# Substitutions in a minibinder against Pseudomonas Immunity protein 8

The target is Immunity protein 8 from Pseudomonas.

Target sequence: MNAKLKRVHSPDIYNLENHHPECSDDFSFLLQAMIGPADEDGEESFDIEVCTPKWIEKKLGLDEVLVGMHYIIVREYNYQKIIHTIEKFLLSCSGANWNEVSKKVSRLGLWEFESYEDGGHE

Starting minibinder sequence: MSRKERREARKKAYIREIIALLKYLRDERGVDTPELNRAIEVLERGLRGEIEEKELQKFLRDFLIALHDNNPENLEEVKELFRLAREAFKR

Predicted structure:
Amino acid sequence: MNAKLKRVHSPDIYNLENHHPECSDDFSFLLQAMIGPADEDGEESFDIEVCTPKWIEKKLGLDEVLVGMHYIIVREYNYQKIIHTIEKFLLSCSGANWNEVSKKVSRLGLWEFESYEDGGHE
Amino acid sequence: MSRKERREARKKAYIREIIALLKYLRDERGVDTPELNRAIEVLERGLRGEIEEKELQKFLRDFLIALHDNNPENLEEVKELFRLAREAFKR
């Protein structure tokens, strides 16, 4: 079973394809990567923070610590580069079933069901 | 109060905030559609425990994406709805 990027969405941006950030090297936004089985209908949300090094530096300030999970760091906004980066990552996310695949995909983005009890965890 | 009970109470609190913001969009911003009224009803059923959590979460996600696509003038309110939804289902 292989993963496929079905669509992308951002609550922060009305139209990702035509987006032009006000500052080309200083931004951050939430990207919802809708990913599901390649040969089946359906998708689940994996949340990714897309940001620039300058934005990270400002957020860190003097006293902040950031856990660097689920980030895509870019020098500038390029929709196609972001999409191709996600698609390339998904090439390494194959498995026997969707549960196995989605756990691998969750290394890239925060899975919407991340905190659900699975595999007998209680 | 157990951890499970605290999580359930927190989820319900966030769902109530979502309902309140949807009613604001309907009553004050003119977003009075059958889809929005149905979403309020589904969320109220969710508060009563009548819907499985994964099913409720998927419903809300799909509804909010559609709301976002159809309401560019209310982007800040829809952005807040997405934040509240993420908090509601956080374990």

Nothing here is measured: every structure and every effect on binding is a computed prediction.

## Step 1: Asp69Thr

It seems that Asp69Thr, placed in the starting design, is very unfavorable to predicted binding. Asp69, in the binder's third helix, hydrogen bonds through its backbone to target Tyr14, whereas the variant has no reliable placement on the target. Threonine has the same backbone atoms, but its branching near the main chain may distort the helix. The starting design remains the incumbent, the best design so far.

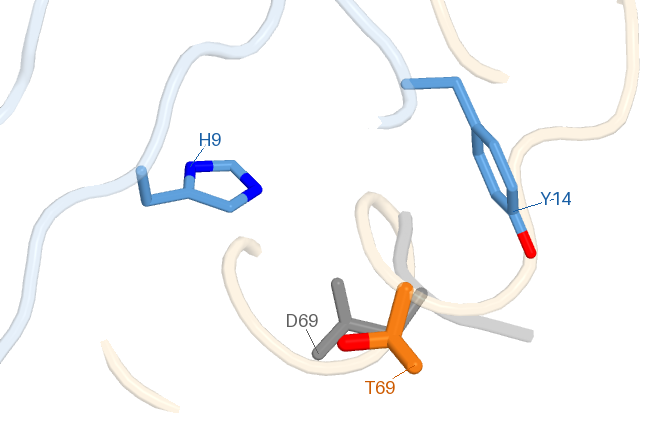
Asp69Thr overlaid on the incumbent's pose, with the old side chain gray, the new one orange, and target His9 and Tyr14 blue. Dashes in these pictures mark polar contacts in a single prediction; the text follows the consensus of the predictions, so the two can differ.

## Step 2: Phe89Asp

Per the predictions, Phe89Asp appears to compromise binding severely. Phe89, in the binder's fourth helix, makes a backbone hydrogen bond to target Ser115; with aspartate, no convincing complex emerges. Trading a large hydrophobic ring for a short, charged group may unsettle the end of the helix. Phe89 stays.

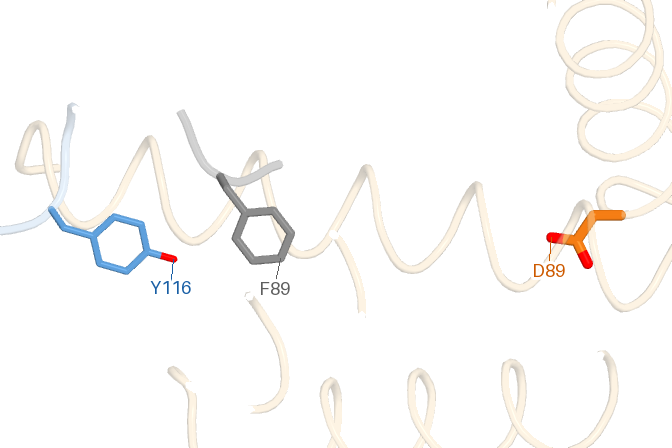
Phe89Asp overlaid on the incumbent's pose, with target Tyr116.

## Step 3: Phe82Arg

The Phe82Arg variant's affinity for the target is estimated to be lower than the incumbent's. Phe82 extends from the binder's fourth helix to rest against target His9, Pro11 and Gln32. The variant's binding geometry is uncertain, but a long, positively charged side chain may fit this patch poorly. Arginine is not adopted.

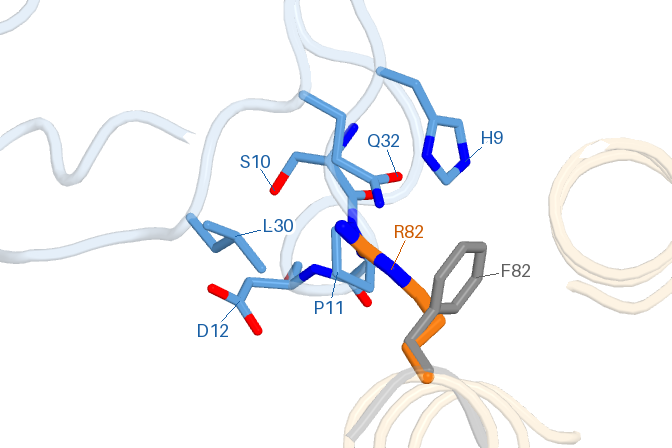
Phe82Arg overlaid on the incumbent's pose, near target His9, Pro11 and Gln32.

## Step 4: Ile65Gln

Honestly, the Ile65Gln mutant looks like a large setback in predicted binding. Ile65, in the binder's third helix, lies against His9 on a target strand, and the variant cannot be placed with confidence. A polar amide probably makes a poor replacement for hydrocarbon where the interface excludes water. Ile65 stays.

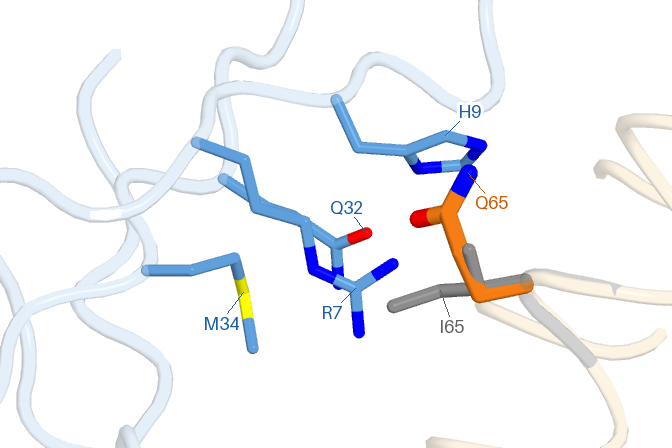
Ile65Gln overlaid on the incumbent's pose, with target Arg7, His9, Gln32 and Met34.

## Step 5: Pro72Tyr

It seems that Pro72Tyr is strongly unfavorable to modelled binding. Pro72 sits in a binder loop and leans on target Tyr14; with tyrosine, the binding mode is unresolved. Proline restricts backbone motion, so the loop may need its rigidity more than an added aromatic surface. Pro72 is retained.

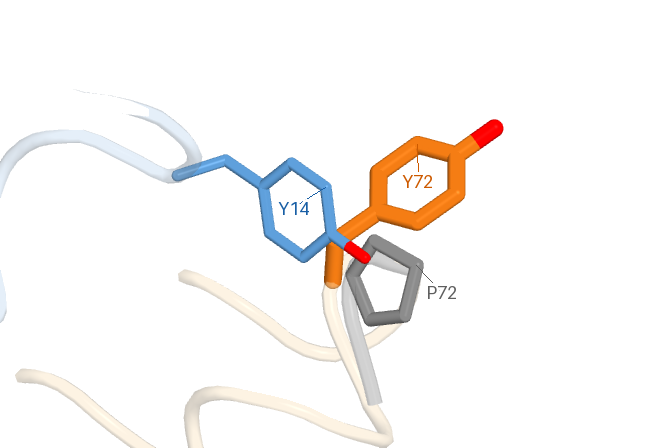
Pro72Tyr overlaid on the incumbent's pose, beside target Tyr14.

## Step 6: Arg91Trp

Per the calculations, Arg91Trp appears to weaken binding greatly. Arg91, the binder's last residue, rests on target Ser115. The variant yields no dependable complex, perhaps because a bulky indole suits this polar spot less well than a flexible, charged chain. The incumbent stands.

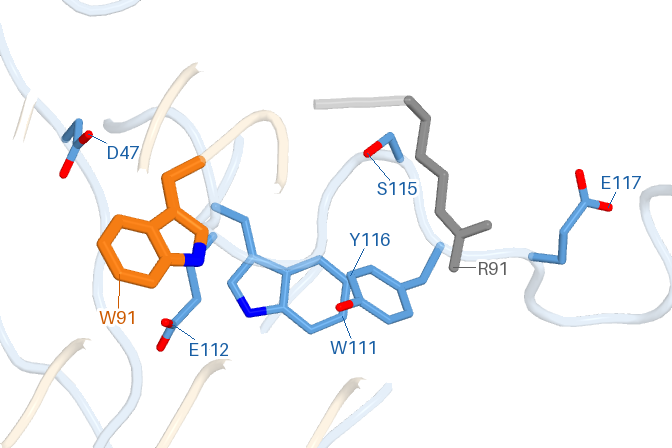
Arg91Trp overlaid on the incumbent's pose, near target Glu112, Ser115 and Tyr116.

## Step 7: Lys79Arg

The Lys79Arg variant's affinity is estimated to be higher than the incumbent's. Lys79, in the binder's fourth helix, lies against target Asp12 and forms a salt bridge with it. Arginine keeps the bridge, though not the packing, and its flat guanidinium group may pair better with the carboxylate.

Elsewhere, binder Asp62 gains a salt bridge to target Arg7, and binder His68 trades its hydrogen bond with target His9 for one to the backbone of target Ile13. These shifts may contribute too. Lys79Arg is carried forward.

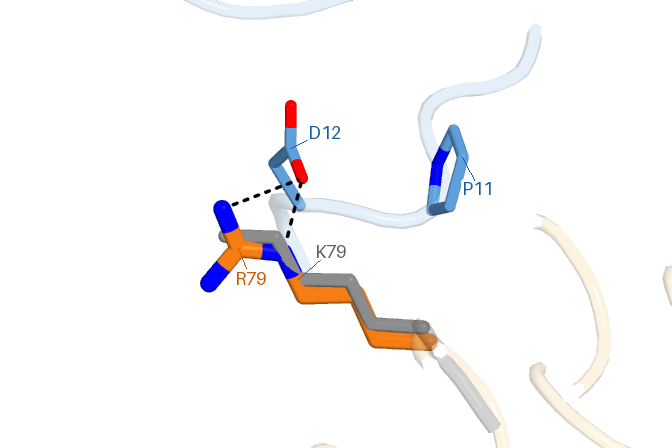
Lys79Arg with target Pro11 and Asp12.

## Step 8: Gln57Ser

Honestly, the Gln57Ser mutant looks like a major loss in predicted binding. Gln57, in the binder's third helix, reaches three target residues: it hydrogen bonds to Tyr116 and the backbone of Glu112, and presses against Phe113. Serine only grazes them, suggesting that polarity without length is insufficient. Binder Lys58 gains a salt bridge to target Glu44 and contact with Phe113, but these do not compensate. Gln57 stays.

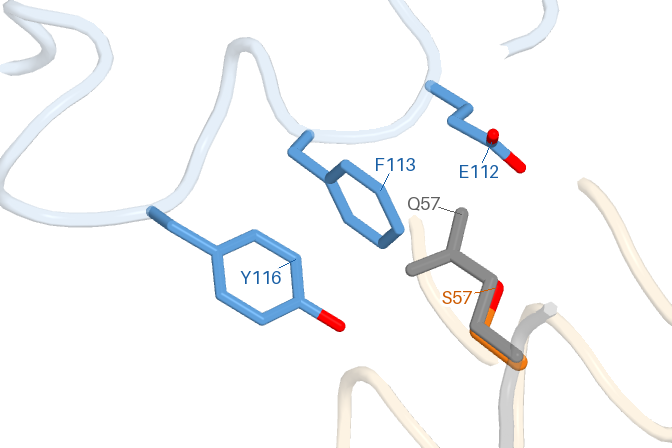
Gln57Ser with target Glu112, Phe113 and Tyr116.

## Step 9: Leu75Phe

It seems that Leu75Phe, placed in the incumbent, is favorable to predicted binding. Leu75, in the binder's fourth helix, hardly reaches target Pro11 and Asp12, while phenylalanine settles against both and against Ile13.

Binder His68 loses its hydrogen bonds to the target backbone at Ser10 and Ile13, and binder Asp69 loses its backbone bond to target Tyr14. The ring's broader coverage of this target loop apparently outweighs those losses. Leu75Phe joins Lys79Arg in the incumbent.

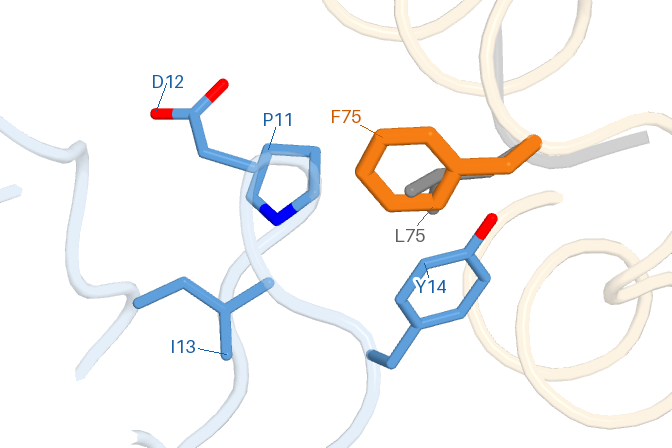
Leu75Phe with target Pro11, Asp12, Ile13 and Tyr14.

## Step 10: His68Tyr

Per the predictions, His68Tyr appears to compromise binding badly. His68, in the binder's third helix, now rests on target His9, and the variant has no trustworthy placement. Tyrosine may be too long for a site where the compact imidazole can also hydrogen bond to the target backbone, as it does in earlier incumbents. His68 stays.

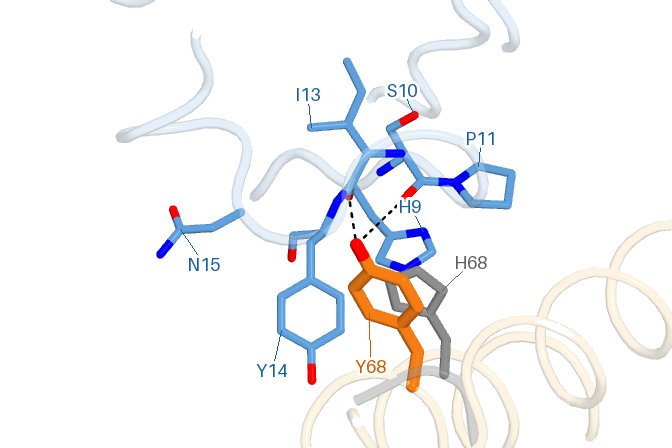
His68Tyr near target His9, Ser10, Pro11, Ile13 and Tyr14.

## Step 11: Glu53Leu

The Glu53Leu variant's affinity is estimated to be far below the incumbent's. Glu53, in the binder's third helix, lies against target Tyr116; with leucine, the complex becomes uncertain. Leucine could in principle pack against a tyrosine too, so this contact does not explain the loss. Glu53 is retained.

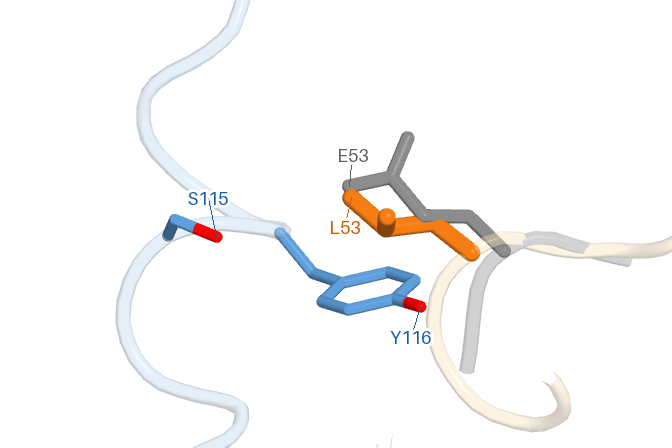
Glu53Leu overlaid on the incumbent's pose, with target Ser115 and Tyr116.

## Step 12: Lys54Ile

Frankly, the Lys54Ile mutant looks like a long stride backward in modelled binding. Lys54, also in the binder's third helix, spans target Phe113 and Tyr116, and the variant finds no clear binding mode. Lysine's flexible chain can lie along aromatic rings in a way that the shorter, branched isoleucine may not reproduce. Lys54 stays.

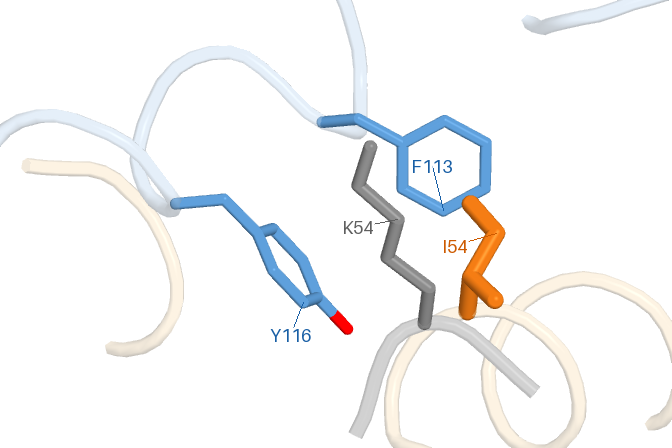
Lys54Ile overlaid on the incumbent's pose, with target Phe113 and Tyr116.

## Step 13: Ile65Ser

It seems that Ile65Ser is highly unfavorable to predicted binding. Binder Ile65 by now contacts target Arg7, His9 and Met34, while the serine variant cannot be positioned reliably. Together with the glutamine result, this suggests a need for nonpolar bulk, since a longer and a shorter polar side chain both fare poorly. The incumbent is unchanged.

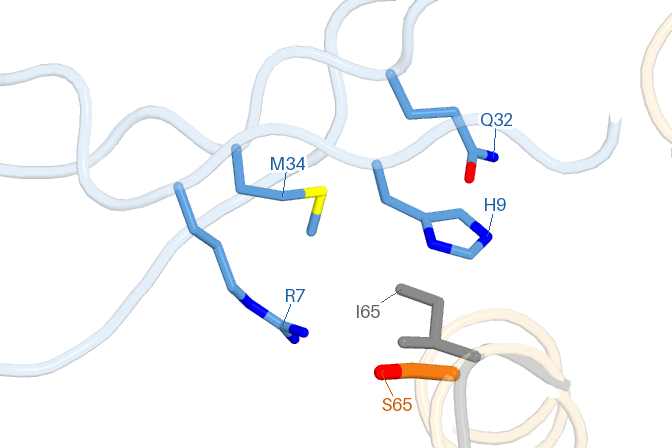
Ile65Ser overlaid on the incumbent's pose, with target Arg7, His9, Gln32 and Met34.

## Step 14: Lys90Leu

Per the calculations, Lys90Leu appears to reduce binding sharply. Lys90, in the binder's tail, has no consistent contact with the target, yet replacing it leaves the complex poorly defined. The contacts offer no explanation, a reminder that a residue without a partner is not necessarily free to change. Lys90 stays.

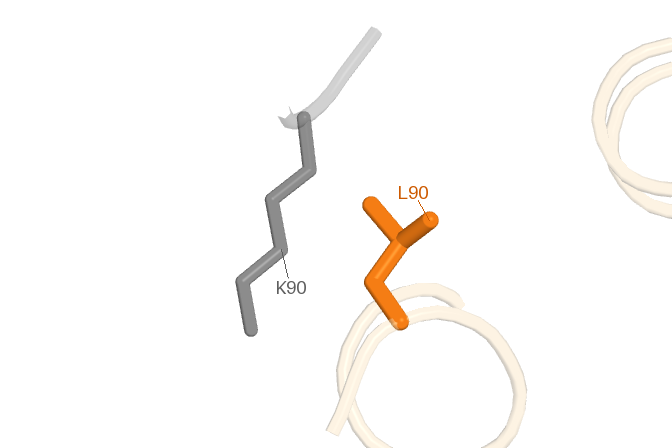
Lys90Leu overlaid on the incumbent's pose, with no target residue near enough to draw.

## Step 15: Phe75Met

The Phe75Met variant's affinity is estimated to be lower than the incumbent's. Binder Phe75 covers target Pro11, Asp12 and Ile13, whereas methionine covers Asp12, Ile13 and Tyr14. The hydrogen bonds that binder His68 and Asp69 lose in step 9 return without making up the difference. A rigid, flat ring seems to suit this loop better than either methionine or leucine, and Phe75 is kept.

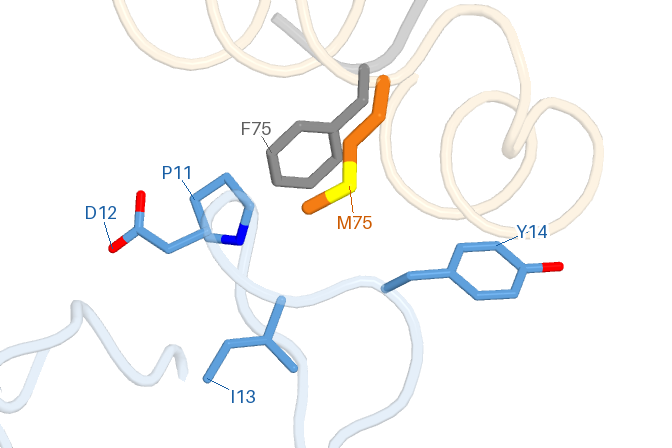
Phe75Met with target Pro11, Asp12, Ile13 and Tyr14.

## Step 16: Arg61Val

Honestly, the Arg61Val mutant looks much worse for predicted binding. From the binder's third helix, Arg61 forms a salt bridge with target Glu112, hydrogen bonds to the backbone of Glu43 and lies against Met34. The variant gives no credible arrangement. Valine lacks both reach and charge, which probably costs more than is gained by removing a positive charge near target Arg7. Arg61 stays.

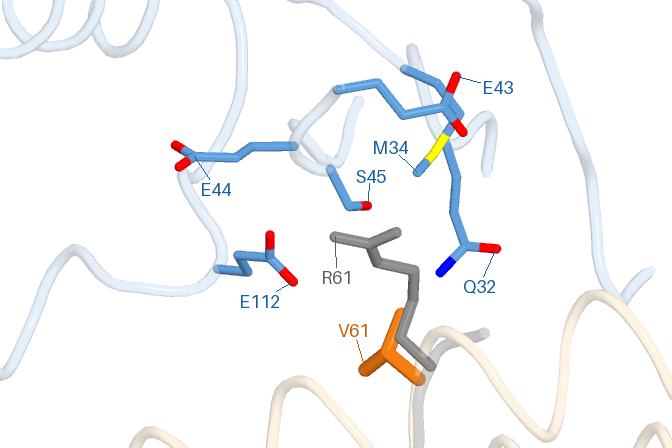
Arg61Val near target Met34, Glu43 and Glu112.

## Step 17: Phe82Asn

It seems that Phe82Asn, placed in the incumbent, is favorable to predicted binding. Binder Phe82 contacts target His9, Pro11 and Gln32; asparagine keeps only Pro11. Binder His68 gains hydrogen bonds to the target backbone at Ile13 and Tyr14, while binder Pro72 and Phe75 lose contact with target Tyr14 and Pro11, respectively.

A smaller side chain may let the target loop settle against His68, which would also fit the poorer result with bulky arginine, although that comes from the starting design. Phe82Asn is carried forward.

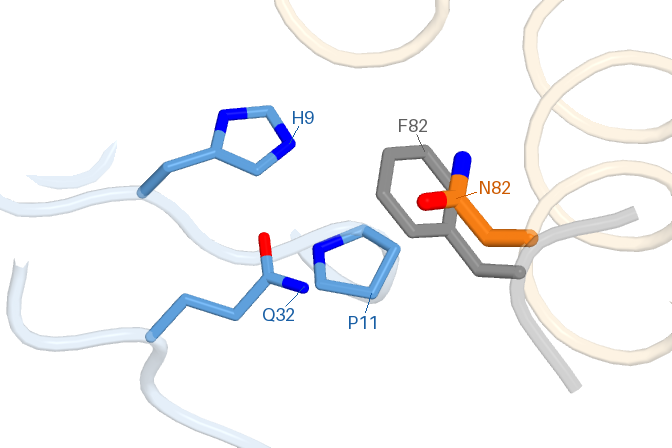
Phe82Asn with target His9, Pro11 and Gln32.

## Step 18: Arg79Ser

Per the predictions, Arg79Ser appears to compromise binding heavily. Binder Arg79 both packs against target Asp12 and forms a salt bridge with it; serine instead hydrogen bonds to the backbone of target Pro11. Binder His68 also moves a hydrogen bond from the backbone of target Tyr14 to that of Ser10, and now leans on Tyr14. The lost charge pair, which lysine and arginine both supply, is the likely cause. Arg79 stays.

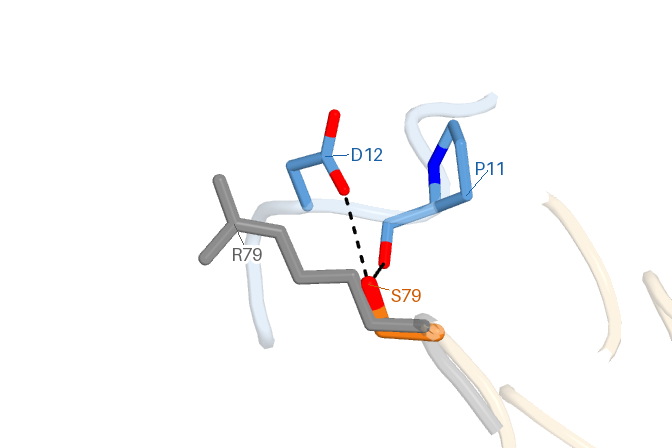
Arg79Ser with target Pro11 and Asp12.

## Step 19: Lys54Arg

The Lys54Arg variant's affinity is estimated to be close to the incumbent's. Both side chains lie against target Phe113 and Tyr116. Each is long, flexible and positively charged, which may be why arginine is tolerated where isoleucine is not. With no clear gain, Lys54 is retained.

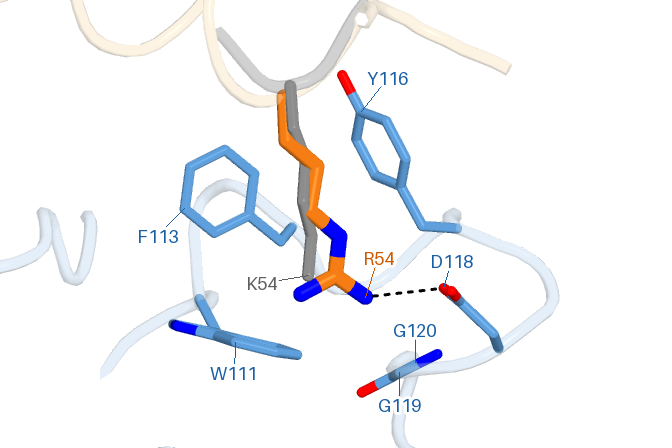
Lys54Arg near target Trp111, Phe113 and Tyr116.

## The resulting design: Leu75Phe/Lys79Arg/Phe82Asn

The best design overall is Leu75Phe/Lys79Arg/Phe82Asn. It is predicted to bind far better than the starting design, and its interface is modelled with confidence.

Final sequence: MSRKERREARKKAYIREIIALLKYLRDERGVDTPELNRAIEVLERGLRGEIEEKELQKFLRDFLIALHDNNPENFEEVRELNRLAREAFKR

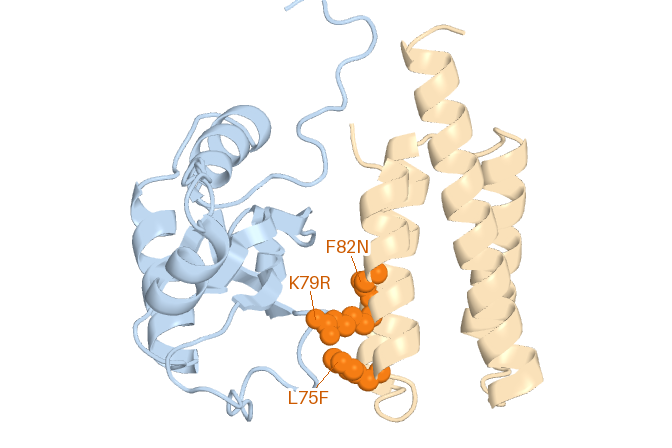
The whole final complex, with the target pale blue, the binder pale orange and the Leu75Phe/Lys79Arg/Phe82Asn side chains as orange spheres.

## What this target wants from a binder

In the binder's third helix, the predictions favor keeping the original side chains. Glu53, a long basic residue at 54 and a far-reaching polar Gln57 engage the target's Phe113 and Tyr116 patch. Arg61 and Asp62 pair with target Glu112 and Arg7, respectively. Ile65 supplies nonpolar bulk against the target strands, and the compact His68 bonds to the backbone of target Ile13 and Tyr14.

In the fourth helix, they favor a fit to the target loop from Pro11 to Tyr14: an aromatic ring at 75, arginine at 79 to pair with target Asp12, and the small, neutral asparagine at 82. Farther along, binder Arg86 rests on target Leu30, and Arg91 in the tail meets target Ser115 and Tyr116.

The predictions argue against short side chains at binder positions 57, 61 and 79, polar ones at 65, tyrosine at 68 and arginine at 82. They also disfavor the hydrophobic replacements tried at 53, 54, 90 and 91, and suggest caution with Asp69, Pro72 and Phe89, which may support the binder's own shape.